# Fitting a minibinder to a HEAT repeat protein

The surface this binder covers is a stretch of helices and an adjoining loop on a HEAT repeat domain-containing protein from Candidatus Micrarchaeota. It mixes small nonpolar side chains and aromatic rings with many charged groups. The binder, an 88-residue helical miniprotein, meets it mainly through its first two helices.

Target sequence: MASPSNPILERLMLNAIKDPGELAEFAASHENPEVCKEALDKLMKMDLLEERKAALICSVVKKTSHEPVARHALGYCAVSTLPDNVKARMLRKALDEIKFESVRKEMEAWLKEHGY

Starting binder: MSEEERAERQARLTAKWLKKHEGDPELVIKNAAYALEQSPLLKKFVVKYFGRKNIEKYIKKMEGSKDPNVREAAEKAKKALKELEASQ

All structures and binding effects here are computed predictions, not laboratory measurements. Each round makes one replacement in the template, the best binder so far, and compares the result with it.

## Round 1: L27I

Incorporating L27I is predicted to reduce affinity sharply. Leucine 27, on the binder's second helix, rests against the target's R71 and H72, whereas the isoleucine variant has no reliable binding pose. Isoleucine is equally greasy but branches nearer the backbone, so shape probably matters here.

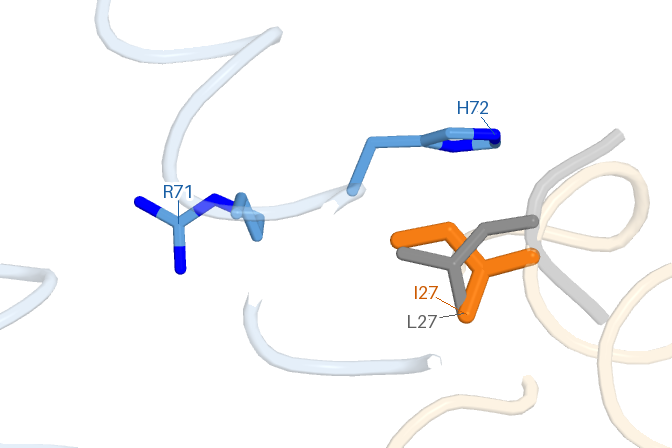
L27I beside target R71 and H72, with the old side chain gray, the new one orange and target residues blue. Throughout, dashed lines are the polar contacts of just the one model drawn; the text goes by what most predictions agree on, which may be fewer bonds.

## Round 2: A35G

Against the template, A35G is predicted to make a poorer binder. Both residues only graze the target's V79. Elsewhere, binder Y34 gains contact with V79, and binder D24 loses its hydrogen bond to target H72. Glycine's flexibility may loosen helix 2.

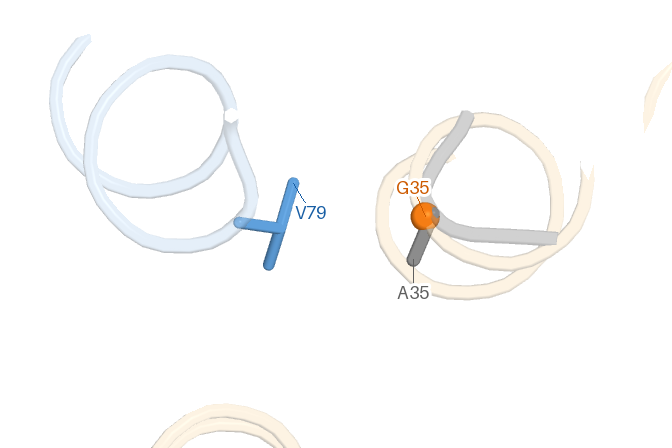
A35G with target V79.

## Round 3: Y34A

For predicted binding, Y34A is very harmful. This helix 2 tyrosine lies against the target's M44 and Y76 and hydrogen-bonds to its E50. Alanine removes both ring and hydroxyl, and no convincing complex emerges.

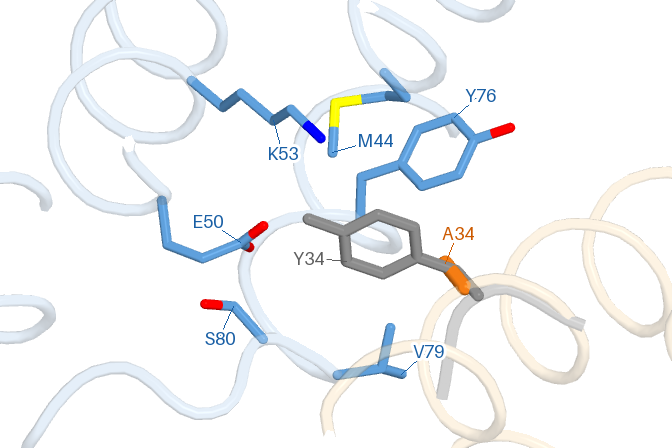
Y34A laid onto the template's pose, with target M44, E50 and Y76 among the residues drawn.

## Round 4: Q10R

Swap in Q10R and the modelled binder ends up much weaker. From helix 1, the glutamine hydrogen-bonds to the target's K87 and to the backbone of its A78 and S80. The arginine variant cannot be placed with confidence. A longer, positive side chain may fit poorly here and repel K87.

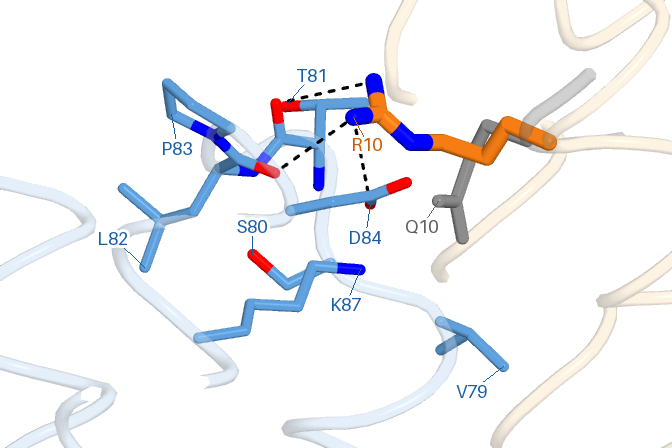
Q10R near the target's S80, T81 and K87.

## Round 5: E26D

E26D is expected to leave the binder holding the target less tightly. The helix 2 glutamate forms a salt bridge with target K37 and leans on H72, despite the nearby negative charge of E34. The shorter aspartate keeps only that unfavorable neighbor. Binder D24 and L27 also lose hold of H72, which may add to the cost.

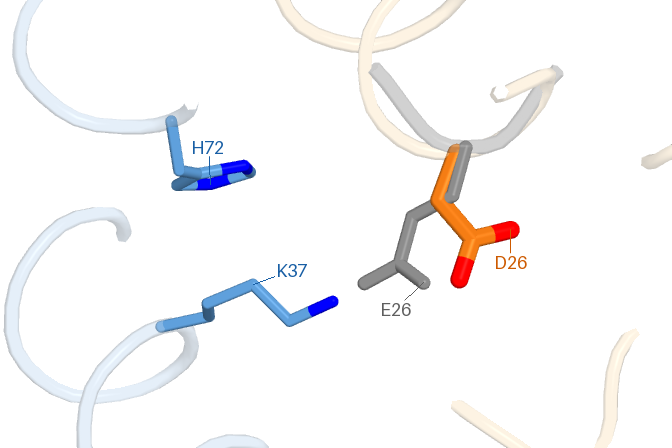
E26D with target K37 and H72.

## Round 6: L13H

Incorporating L13H should, by the prediction, cut affinity steeply. Leucine 13 in helix 1 sits against the ring of target H114. With histidine, the binder's position becomes uncertain, suggesting that a flat, polar side chain is a poor substitute for this nonpolar contact.

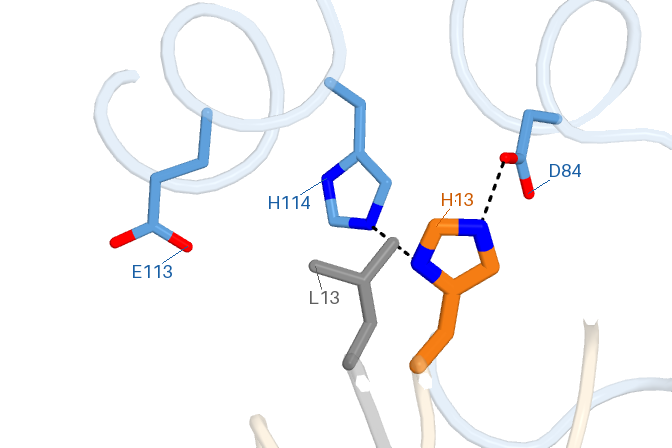
L13H near target D84, E113 and H114.

## Round 7: L13S

Next to the template, L13S is predicted to give a far poorer binder. Where leucine presses on target H114, serine merely brushes it and W110. Binder Q10, N31 and Y34 pick up contacts, while D24, L27 and Q38 lose some. Both replacements at position 13 point toward a need for nonpolar bulk.

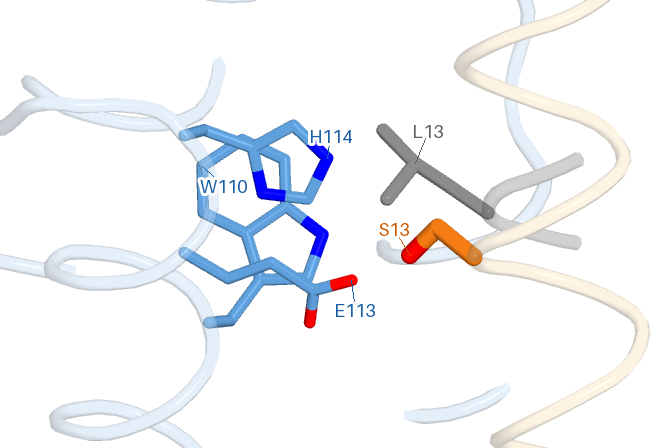
L13S with target W110, E113 and H114.

## Round 8: W17Q

For computed binding, W17Q is highly damaging. The helix 1 tryptophan spreads over the target's L74, G75 and A78, where small residues leave room for a broad ring. Glutamine, narrower and polar, probably cannot cover that patch, and the variant has no dependable pose.

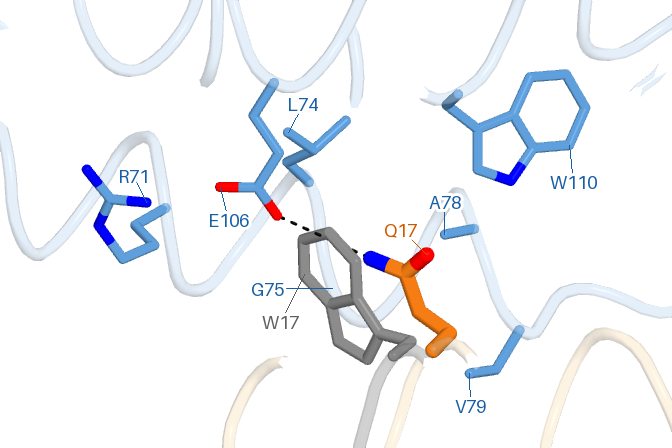
W17Q by the target's L74, G75 and A78.

## Round 9: K76I

Swap in K76I and the binder is predicted to bind much like the template. This helix 5 lysine only skims target K45, and isoleucine makes no lasting contact, so the position seems peripheral. Binder W17 and K20 gain contacts while Q10, H21 and D24 lose some, with no net benefit. The lysine stays.

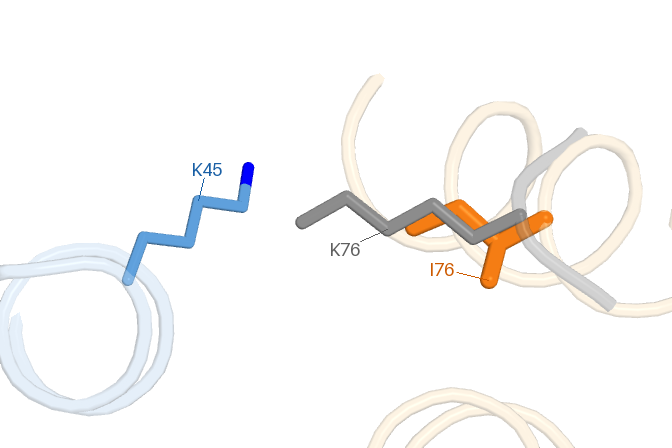
K76I with target K45.

## Round 10: R9H

R9H probably leaves the modelled binder attached less tightly. The helix 1 arginine's salt bridge to target D84 becomes a hydrogen bond from histidine, which is shorter and mostly uncharged. Around target H72, binder K30 gains a contact while D24 and L27 lose theirs, so the cause need not be local.

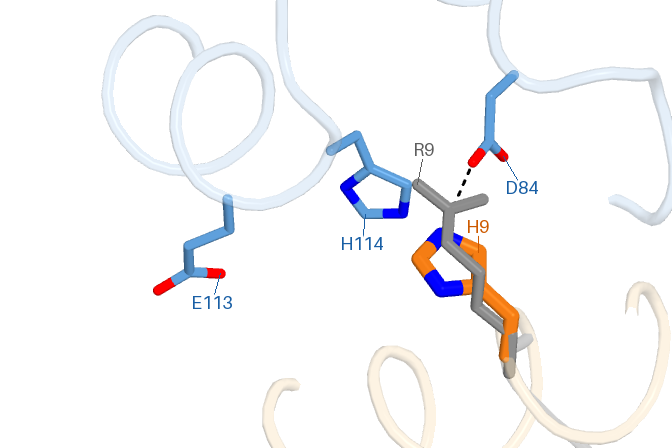
R9H with target D84, E113 and H114.

## Round 11: Y34F

Incorporating Y34F is expected to lower affinity greatly. Phenylalanine keeps a ring that could meet target M44 and Y76, but lacks the hydroxyl that bonds to E50, and no trustworthy pose results. Together with Y34A, this suggests that the hydroxyl is central to the tyrosine's role.

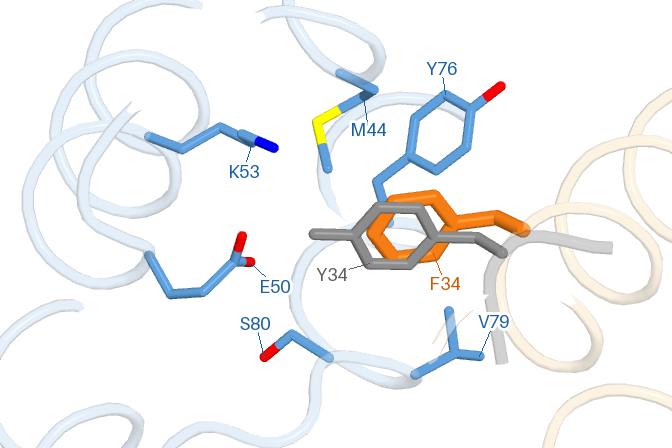
Y34F near the target's M44, E50 and Y76.

## Round 12: N69E

Compared with the template, N69E is predicted to yield a much poorer binder. The helix 5 asparagine touches target D41 and hydrogen-bonds to K45. The glutamate variant finds no well-defined placement, plausibly because it brings negative charge toward the target's D41 and E38.

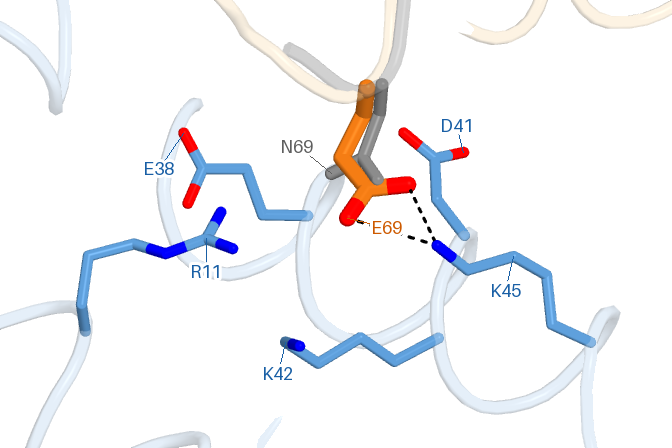
N69E near target E38, D41 and K45.

## Round 13: L42Q

For predicted binding, L42Q is beneficial. The helix 3 leucine hardly reaches T81 in the target's loop, whereas glutamine settles against it. A polar side chain may better suit this threonine. Binder Q10 also gains contact with T81, and W17 with target V79.

The bond from binder D24 to target H72 disappears here too, so its loss alone is unlikely to explain the earlier declines. L42Q joins the template.

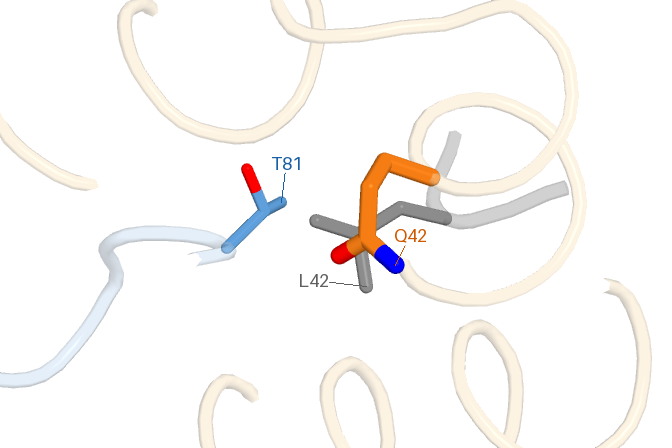
L42Q with target T81.

## Round 14: K30H

Swap in K30H and the computed binding ends up far weaker. The helix 2 lysine lies against target D41 and H72 and forms a salt bridge with D41. Histidine keeps both contacts but offers only a hydrogen bond in place of the bridge. The positive charge is therefore the likely missing ingredient.

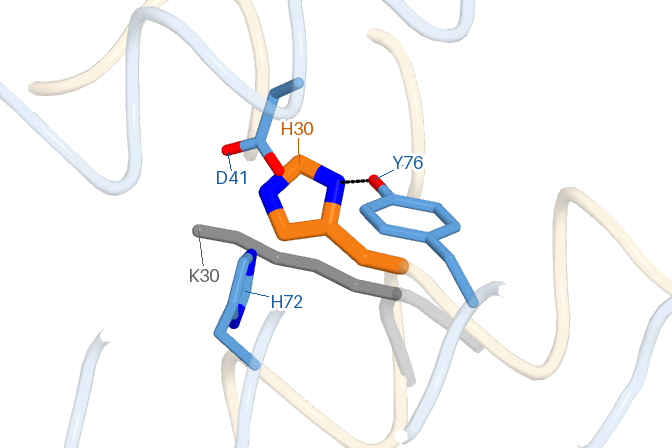
K30H with target D41, H72 and Y76.

## Round 15: W17D

W17D is expected to leave the binder gripping the target far less tightly. Tryptophan now covers target V79 as well as L74, G75 and A78. Aspartate puts a small, charged group at this nonpolar patch, and the pose is unresolved. As with glutamine, losing the broad ring probably explains the drop.

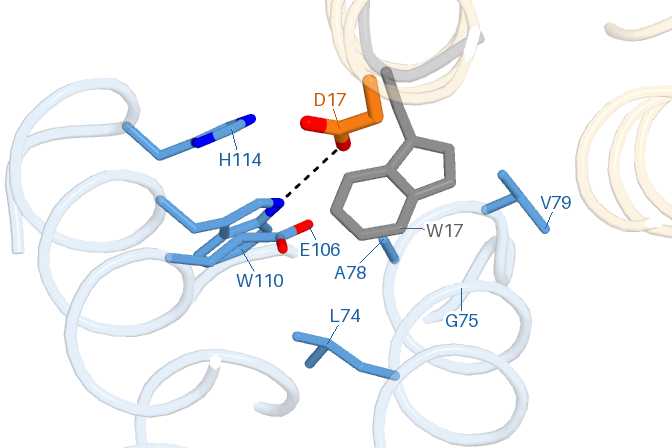
W17D by the target's L74, G75, A78 and V79.

## Round 16: N31M

Incorporating N31M is predicted to boost affinity. The helix 2 asparagine touches target G75 and V79; methionine keeps both and extends to H72 and Y76. Its flexible, nonpolar chain appears to fill the space between them better than a short amide.

Nearby, binder W17 leaves target L74 and hydrogen-bonds to E106, and binder Y34 reaches V79. Binder N69 also bonds to target E38. N31M is carried forward alongside L42Q.

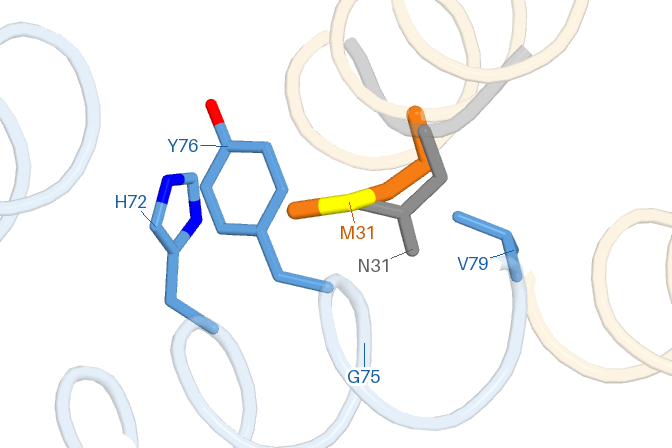
N31M with target H72, G75, Y76 and V79.

## Round 17: D67S

Against the template, D67S is predicted to make a better binder. This loop aspartate only glances off target R11, and serine has no steady partner, so direct contacts do not explain the gain. In the starting design, however, D67 sits near the target's acidic E38 and D41, and removing its charge may ease repulsion.

Consistent with that, binder N69 moves from target E38 to touch and hydrogen-bond D41. Binder K30 regains target H72, while Q10 loses its bond to the A78 backbone. D67S enters the template.

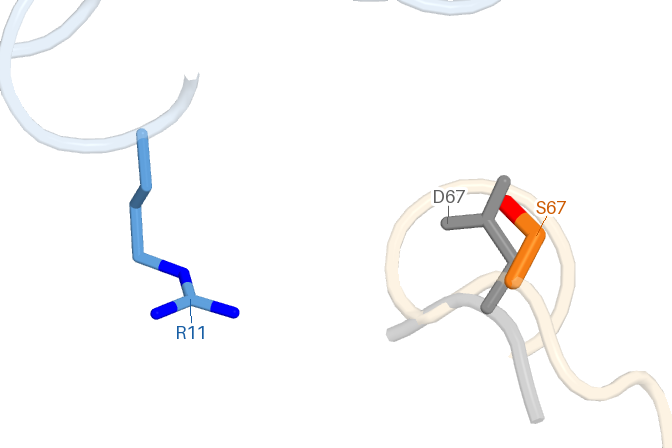
D67S with target R11.

## Round 18: E26D

For predicted binding, E26D on the updated template is inconsequential. Aspartate gives up the salt bridge to target K37 but also escapes the like charge of E34, and the two effects may cancel. In round 5 it kept that repulsion and lost contact with H72, which could account for the different outcome. The glutamate stays.

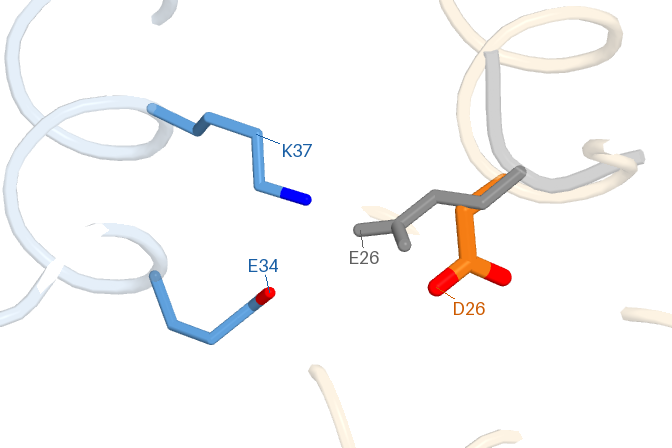
E26D with target E34 and K37.

## Round 19: R9L

Swap in R9L and the modelled binder performs about like the template. The salt bridge to target D84 vanishes, and leucine makes no persistent contact. That bridge thus looks dispensable in this template, and the cost of R9H may reflect histidine itself or the earlier background. The arginine is retained.

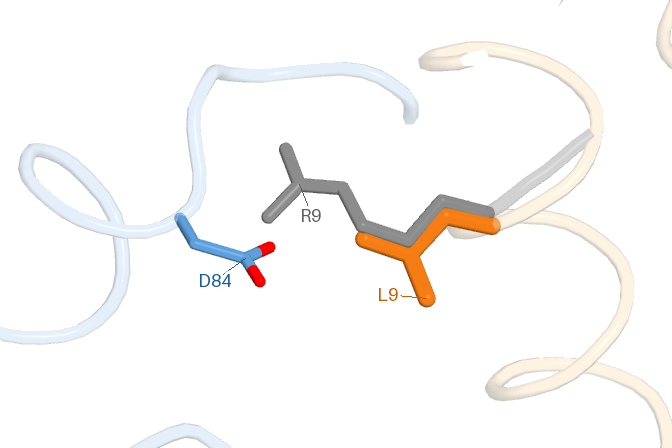
R9L with target D84.

## The resulting binder

The best design combines L42Q, N31M and D67S. It is predicted to bind far better than the starting design, with a confidently modelled interface.

Final binder: MSEEERAERQARLTAKWLKKHEGDPELVIKMAAYALEQSPLQKKFVVKYFGRKNIEKYIKKMEGSKSPNVREAAEKAKKALKELEASQ

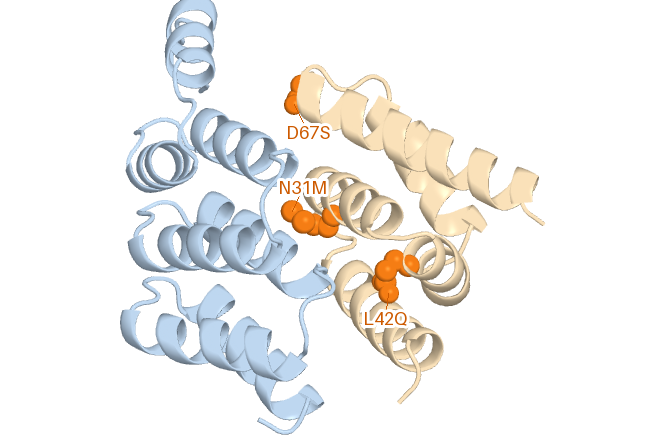
The whole final complex, with the target pale blue, the binder pale orange and side chains that differ from the start as orange spheres.

## What this target wants

The predictions favor nonpolar coverage of the target helix running from R71 to V79. On the binder, that means a broad tryptophan at 17 over G75, A78 and V79, a methionine at 31 reaching H72 and Y76, and leucine rather than isoleucine at 27 against R71. Another leucine, at 13, covers target H114.

Around this core, they favor specific polar partners: tyrosine at 34 with its hydroxyl on target E50, lysine at 30 paired with D41, and glutamines at 10 and 42 against T81, which binder Q38 also contacts. Near the target's acidic E38 and D41, neutral residues are preferred, with serine at 67 and asparagine at 69.

The modelled results argue against polar replacements at binder positions 13 and 17, arginine at 10, histidine at 30, glycine at 35, acids at 67 and 69, and any loss of the Y34 hydroxyl. Position 76 looks tolerant, while the freedom at 9 and 26 appears to depend on the replacement or on the rest of the design.